# Side-chain swaps in a nanobody against a CRM domain-containing protein

The target is a CRM domain-containing protein from Candidatus Pacearchaeota.

Target sequence: MSDKGLVVFQLGKNGLNEKFLEMLAFSFNTREMVKISVLKSCCRNKEELEKMKEKIKNYLQQKLKKEIVIRVVGFTIAIRKHRRSIKS

Starting nanobody, numbered sequentially along the chain: QVQLQESGGGLVQAGGSLRLSCAASGRTDNIDFVAWFRQTPGKEREFVAAITWDGRHTLYADSVKGRLTISRGNAKNTVSLQMNVLKPDDTAVYYCAALTVVRYIATFYWGQGTQVTVSS

A model of the two together, with the target as the first chain:
């Protein structure tokens, strides 16, 4: 209906857990782009960020049945649905 | 700054029904969606159902499809979970959670939970 615009989730000390991922996935019903701000209490290392990026991408592609475009810029993970669907 | 209170839990025989309610107070105009989760001892919380605050989109876990219905409640600022044909496996503490958005920033709020017990 109305454009909901950008939403930014904050990822802190508790890290990626199933509750976070489920609610992240559902937010794509009202938004085409979501960002995650990785707080200082979570992750300070490039390897960990890359692992999180891959975990999020795999989870969302499985859940949404769509290819996910995901990028890390600093401590922000930007996520959007690709226009193409993932086929079985 | 949203507070959530679940109600409607209790003891019911298998095949019976319960209606859970989640009442939101505080800055409810910031709510984007509400979801129900459930948890049994020793396990992680399991997603049950979600509804957007405008009521236009719903999602259900496969394990509950066709038996549970999430909707906006008749009372202001409420969400209901109608639970039909209940099974012993539905026994759990049920939590509602709200995603709120203020100036793009998402914040999750959780209720304290309501017990649902289904006897065989």
């Amino acid at each position: 209906m109305s454009d909901k615009g950008l939403v930014v989730f904050q990822l802190g000390k508790n890290g990626l857990n199933e509750k976070f991922l489920e609610m992240l996935a559902f937010s794509f019903n009202t938004r085409e782009m979501v960002k995650i701000s990785v707080l200082k209490s979570c992750c300070r290392n490039k390897e960990e960020l890359e692992k999180m990026k891959e975990k999020i991408k795999n989870y969302l592609q499985q859940k949404l049945k769509k290819e996910i475009v995901i990028r890390v810029v600093g401590f922000t993970i930007a996520i959007r649905k690709h226009r193409r669907s993932i086929k079985s | 700054q949203v507070q959530l209170q679940e109600s409607g839990g209790g003891l019911v025989q298998a095949g019976g029904s319960l209606r859970l309610s989640c009442a939101a107070s505080g800055r409810t105009d910031n709510i984007d969606f509400v979801a129900w989760f459930r948890q049994t001892p020793g396990k992680e919380r399991e997603f049950v159902a979600a509804i957007t605050w405008d009521g236009r989109h719903t999602l259900y876990a496969d394990s509950v499809k066709g038996r549970l219905t999430i909707s906006r409640g008749n009372a202001k600022n409420t969400v209901s979970l109608q639970m039909n044909v209940l099974k012993p496996d539905d026994t759990a503490v049920y939590y509602c959670a709200a995603l709120t958005v203020v100036r793009y920033i998402a914040t999750f709020y959780w209720g304290q939970g309501t017990q649902v017990t289904v006897s065989s």

All structures and binding effects here are model predictions, and experiments might show something different.

## D32→S/I51→T

What happens when the binder's CDR1 aspartate becomes serine and a CDR2 isoleucine becomes threonine?

Prediction: This candidate ranks far worse than the start. D32 forms salt bridges with target K4 and R31 and a hydrogen bond with T30, whereas serine only brushes T30 and R31. Position 51 grazes target F26 either way, so the lost charge is the likelier cause. Both swaps are dropped.

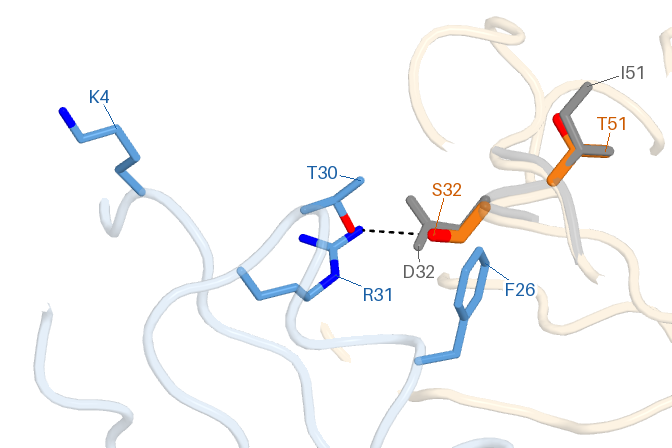
D32→S/I51→T near target K4, F26, T30 and R31, with old side chains gray, new ones orange and target residues blue. The close-ups each come from a single predicted structure, whose polar contacts are dashed; some don't hold up in repeat predictions, and the text doesn't count them.

## D32→E/I51→T

What if position 32 takes glutamate instead?

Prediction: Binding is reduced, and the starting design stays. Glutamate keeps the salt bridge to target R31 but merely packs against K4, and several contacts elsewhere disappear. With I51→T common to both candidates, the milder setback suggests that negative charge helps at 32.

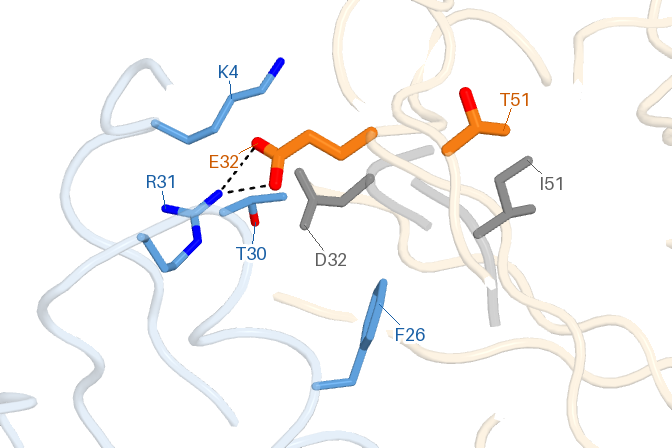
D32→E/I51→T with target K4, F26, T30 and R31.

## A35→V/L99→N

How does a larger side chain in CDR1 combine with a polar one in CDR3?

Prediction: The candidate ranks better, and both swaps are kept. The contacts do not explain why. Neither alanine nor valine at 35 touches the target steadily, N99 barely reaches the target F9 that leucine packs against, and binder D32 loses its salt bridge to K4.

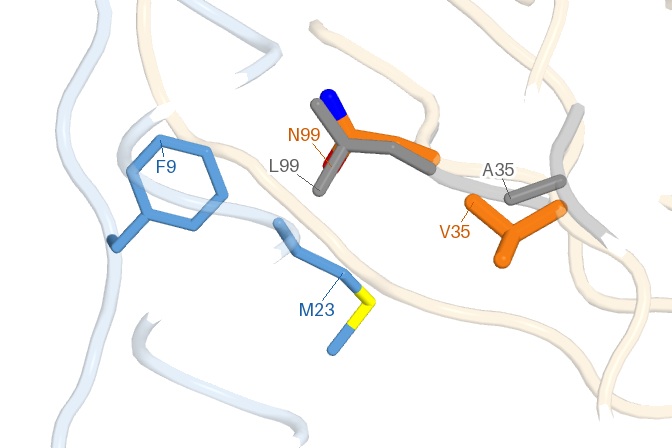
A35→V/L99→N with target F9 and M23.

## A50→Y/T52→L

Is there room for larger CDR2 side chains beside the target helix carrying F26?

Prediction: Binding improves, making this the best design so far. Tyrosine keeps alanine's contact with target F26 and adds N29, while leucine retains threonine's contact with T30 but leaves F26. The pose shifts, bringing binder V35 onto F26 and restoring the salt bridge from D32 to target K4. Fuller coverage of the helix may be the benefit, though neither swap is isolated.

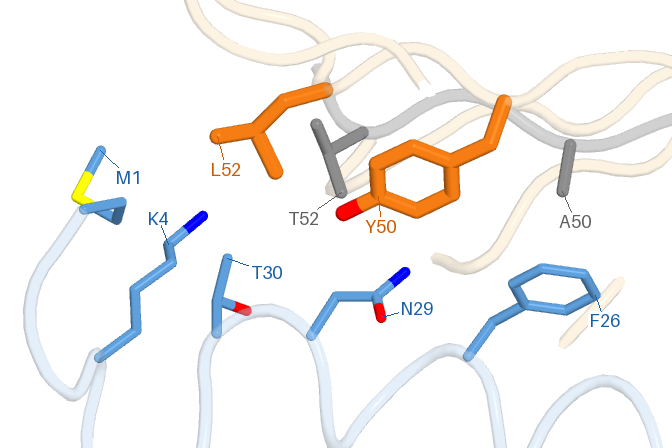
A50→Y/T52→L with target M1, K4, F26, N29 and T30.

## R56→K/F108→Y

Do conservative swaps in CDR2 and CDR3 matter?

Prediction: Binding is essentially unchanged, so neither is kept. Lysine gives up arginine's faint contact with target M1. Tyrosine packs against target K19, F20 and M23 as phenylalanine does, but loses F9, a contact that appears dispensable at 108.

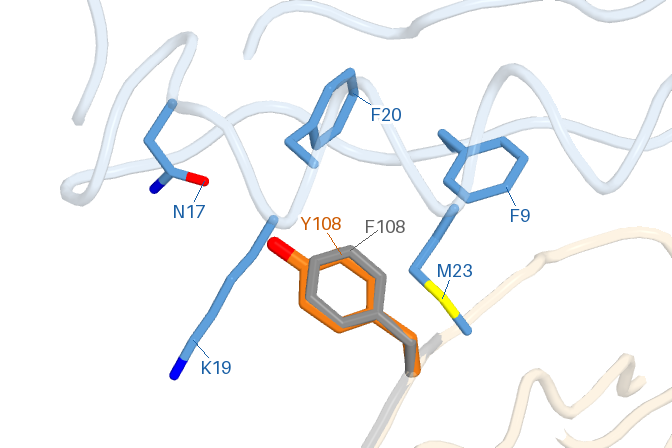
F108→Y with target F9, N17, K19, F20 and M23.

## Y104→R/F108→N

What follows from replacing two CDR3 aromatics with polar residues?

Prediction: This candidate is predicted to bind more tightly and becomes the best design so far. R104 preserves the backbone hydrogen bond to V8 in the target's strand. N108 keeps target M23 but gives up F9, K19 and F20. These contacts leave the gain unexplained, and either swap could be responsible.

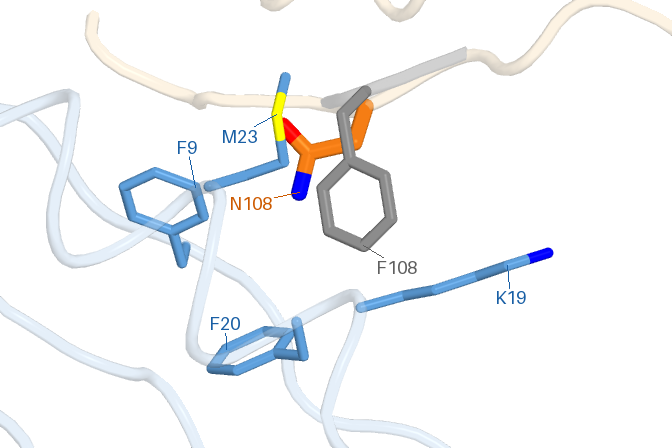
F108→N with target F9, K19, F20 and M23.

## F33→S/R104→Q

How do serine in CDR1 and glutamine in CDR3 fare?

Prediction: The pair ranks worse and is discarded. F33 lies against M23, F26 and S27 of the target helix, while serine makes no steady contact. Q104 retains the backbone bond to target V8, which points to the missing ring as the probable cost.

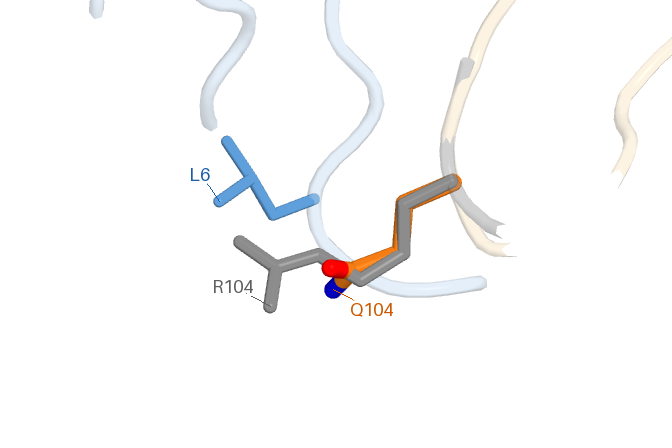
R104→Q beside target L6.

## Y50→A/N99→L

What if positions 50 and 99 return to their starting residues?

Prediction: Binding weakens, so Y50 and N99 stay. Leucine regains its packing against target F9, but alanine touches F26 without reaching N29, and binder L52 loses target T30. The tyrosine may help seat CDR2, although the paired swap prevents certainty.

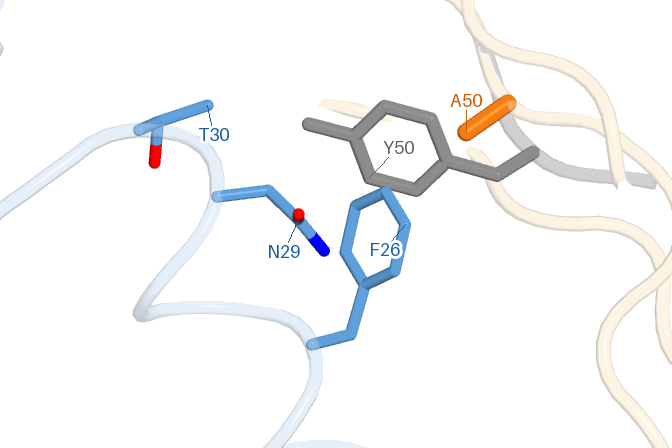
Y50→A with target F26, N29 and T30.

## F33→Y/Y50→T

Along the same helix, what comes of adding a hydroxyl at 33 and shortening 50?

Prediction: The candidate ranks worse and is set aside. Y33 keeps phenylalanine's packing and adds hydrogen bonds to the backbone of target M23 and S27. T50, like alanine, touches F26 but misses N29. The new bonds may not compensate for losing the ring at 50, or may bring no benefit themselves.

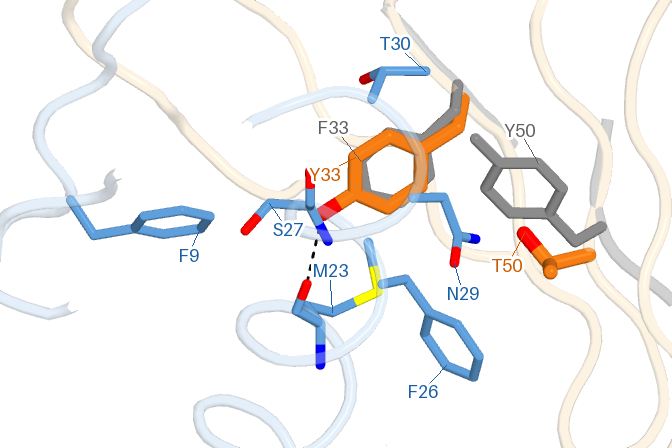
F33→Y/Y50→T with target F9, M23, F26, S27, N29 and T30.

## D32→L/L52→F

How does the region around target T30 respond to more hydrophobic partners?

Prediction: Binding is greatly reduced, and neither swap stays. L32 only grazes target D3 and R31, with no charge to pair with K4 or R31. F52 keeps target T30 but loses M1. As with serine at 32, the missing salt bridges are a plausible cause.

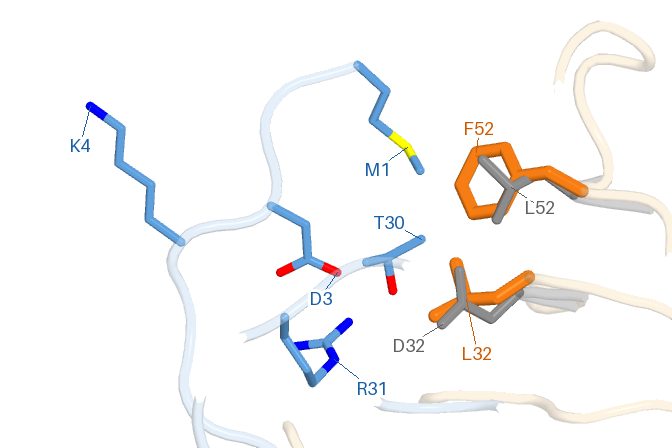
D32→L/L52→F with target M1, D3, K4, T30 and R31.

## R104→M/I105→M

What do two methionines do alongside the target's strand?

Prediction: The ranking is about the same, so the best design so far stands. M104 keeps the backbone bond to target V8, and M105 packs against Q10 as isoleucine does. A bond between backbones can survive a side-chain change, and arginine's charge seems unnecessary here.

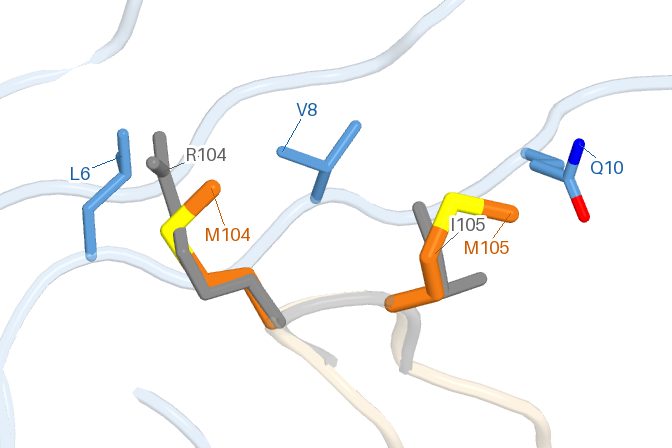
R104→M/I105→M with target L6, V8 and Q10.

## D32→K/V35→I

What results from reversing the charge at 32 and enlarging 35 in CDR1?

Prediction: This design is expected to bind more weakly and is dropped. Lysine trades the salt bridges with target K4 and R31 for one with D3. I35 still packs against target F26, though binder F37 no longer does. The new charge partner may be only a partial substitute.

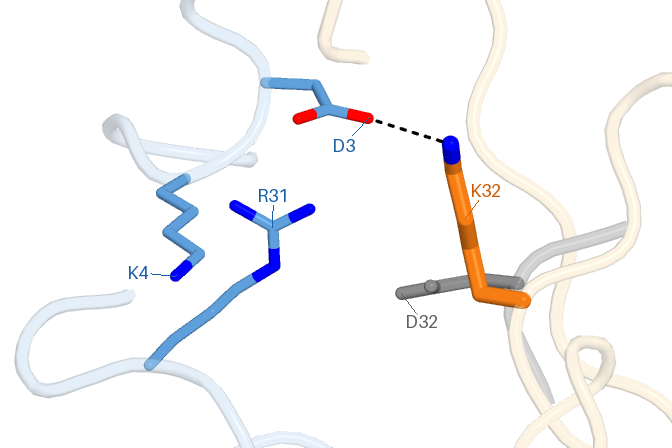
D32→K with target D3, K4 and R31.

## F33→M/A97→E

How do methionine in CDR1 and glutamate in CDR3 suit the surface around target M23?

Prediction: The candidate ranks far worse and is not kept. Its pose is too uncertain to assign new contacts. F33 and A97 both pack against target M23 beforehand, so losing the ring or crowding a charge against this nonpolar side chain could be to blame.

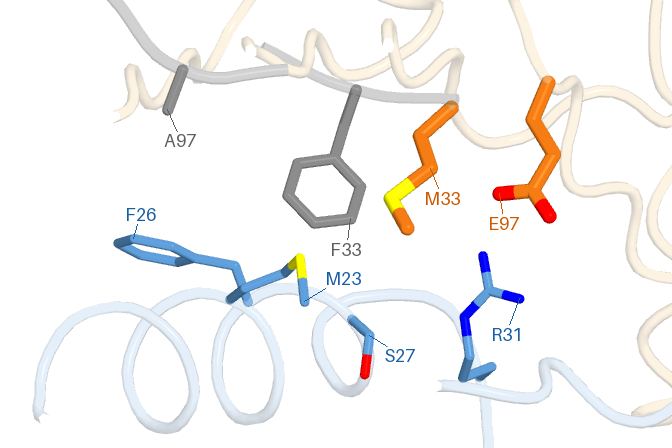
F33→M/A97→E with target M23, F26, S27 and R31.

## L52→N/A106→L

What about a polar residue in CDR2 with more bulk on the strand-facing part of CDR3?

Prediction: Binding is reduced, so both swaps are dropped. N52 loses target M1 and barely reaches T30. L106 keeps alanine's contacts and adds packing against target V8, but binder V101 loses V7. Poorer packing at 52 or crowding at 106 could account for the result.

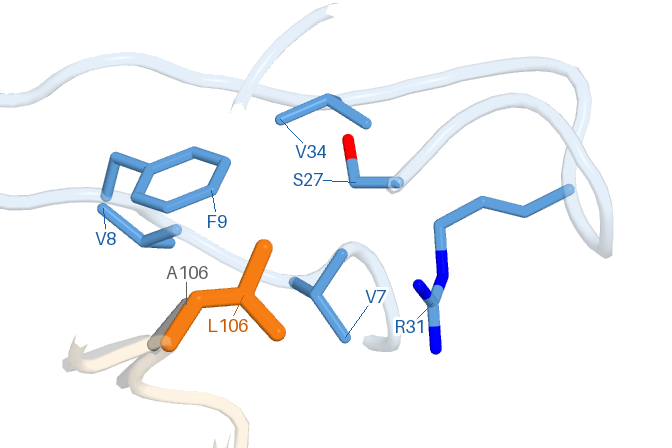
A106→L with target V7, V8, F9, S27, R31 and V34.

## Y50→N/N108→L

What happens with asparagine at 50 in CDR2 and leucine at 108 in CDR3?

Prediction: The design ranks far worse and is abandoned. No reliable pose emerges to show what replaces Y50 on target F26 and N29, or N108 on M23. The result fits the other setbacks on removing Y50, though leucine may contribute.

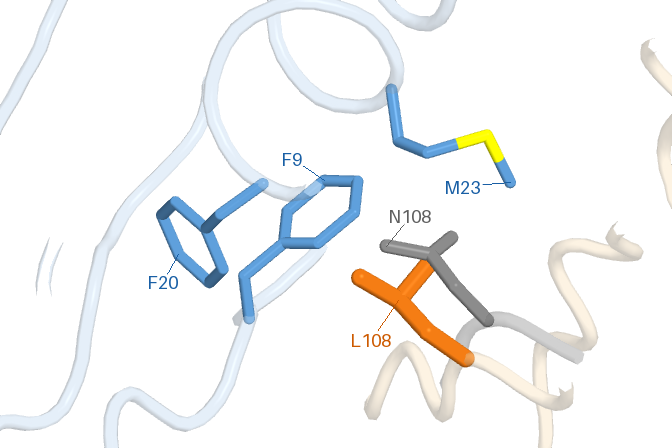
N108→L with target F9, F20 and M23.

## V101→T/A106→T

How do two threonines in CDR3 suit target V7?

Prediction: Binding is weaker, and the best design so far remains. V101 packs against target V7, whereas threonine only brushes V7 and R31. T106 keeps target F9 and the backbone bond to V8 but also loses V7. Hydroxyl groups probably suit this nonpolar patch poorly.

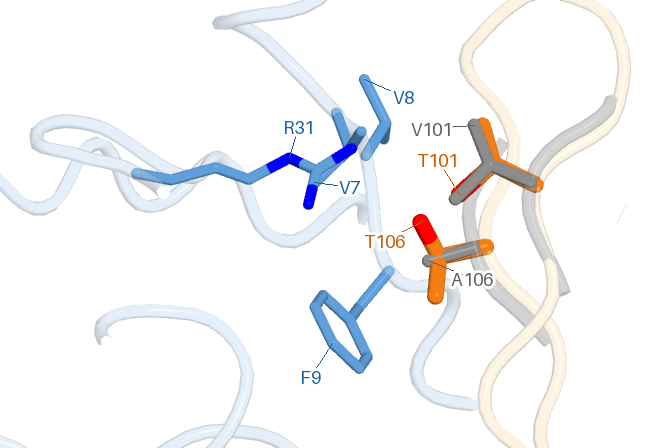
V101→T/A106→T with target V7, V8, F9 and R31.

## R104→N/N108→D

What is the effect of removing a positive charge from CDR3 and adding a negative one?

Prediction: The candidate ranks far worse and is discarded, with no dependable pose to inspect. Since methionine is tolerated at 104, losing arginine's charge is an unlikely explanation alone. Aspartate may be unfavorable beside target M23, or asparagine may disturb the backbone pairing with V8.

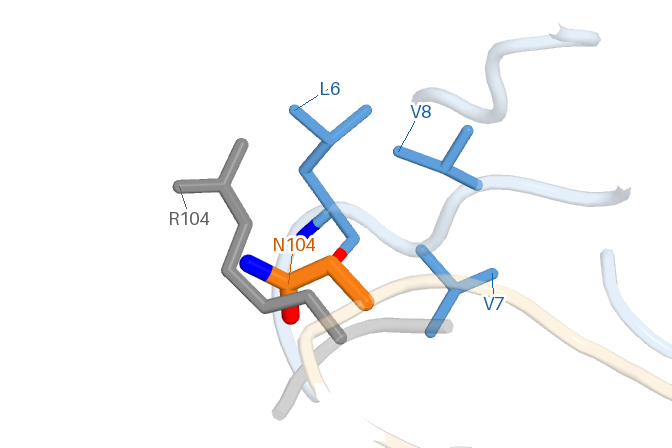
R104→N, laid onto the earlier design's pose, with target L6, V7 and V8.

## What this target wants from a binder

The best design overall carries A35→V/A50→Y/T52→L/L99→N/Y104→R/F108→N. It ranks far better than the start, and its interface is predicted with confidence.

Final sequence: QVQLQESGGGLVQAGGSLRLSCAASGRTDNIDFVVWFRQTPGKEREFVAYILWDGRHTLYADSVKGRLTISRGNAKNTVSLQMNVLKPDDTAVYYCAANTVVRRIATNYWGQGTQVTVSS

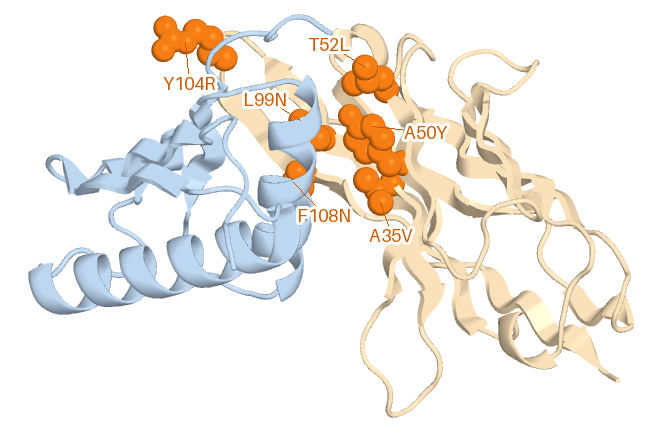
The final complex, with the target pale blue, the binder pale orange and side chains that differ from the start as orange spheres.

The predictions favor aromatic and nonpolar cover for the target helix. Binder F33, V35, Y50 and framework F37 and F47 gather around target F26, while L52 meets M1 and T30. Charge pairing complements this, with binder D32 facing target K4 and R31, and framework R45 facing E22.

Along the target's strand, they favor backbone hydrogen bonds from binder 104 and 106 to V8, with the small nonpolar V101 and A106 against V7. Side-chain choice looks freer at 104 and 105, and 108 does not need a ring.

The changes to avoid appear to be replacing D32, removing the rings at 33 or 50, putting polar groups against target V7, and placing acidic residues at 97 or 108 beside target M23. Because the swaps come in pairs, each of these preferences remains an inference.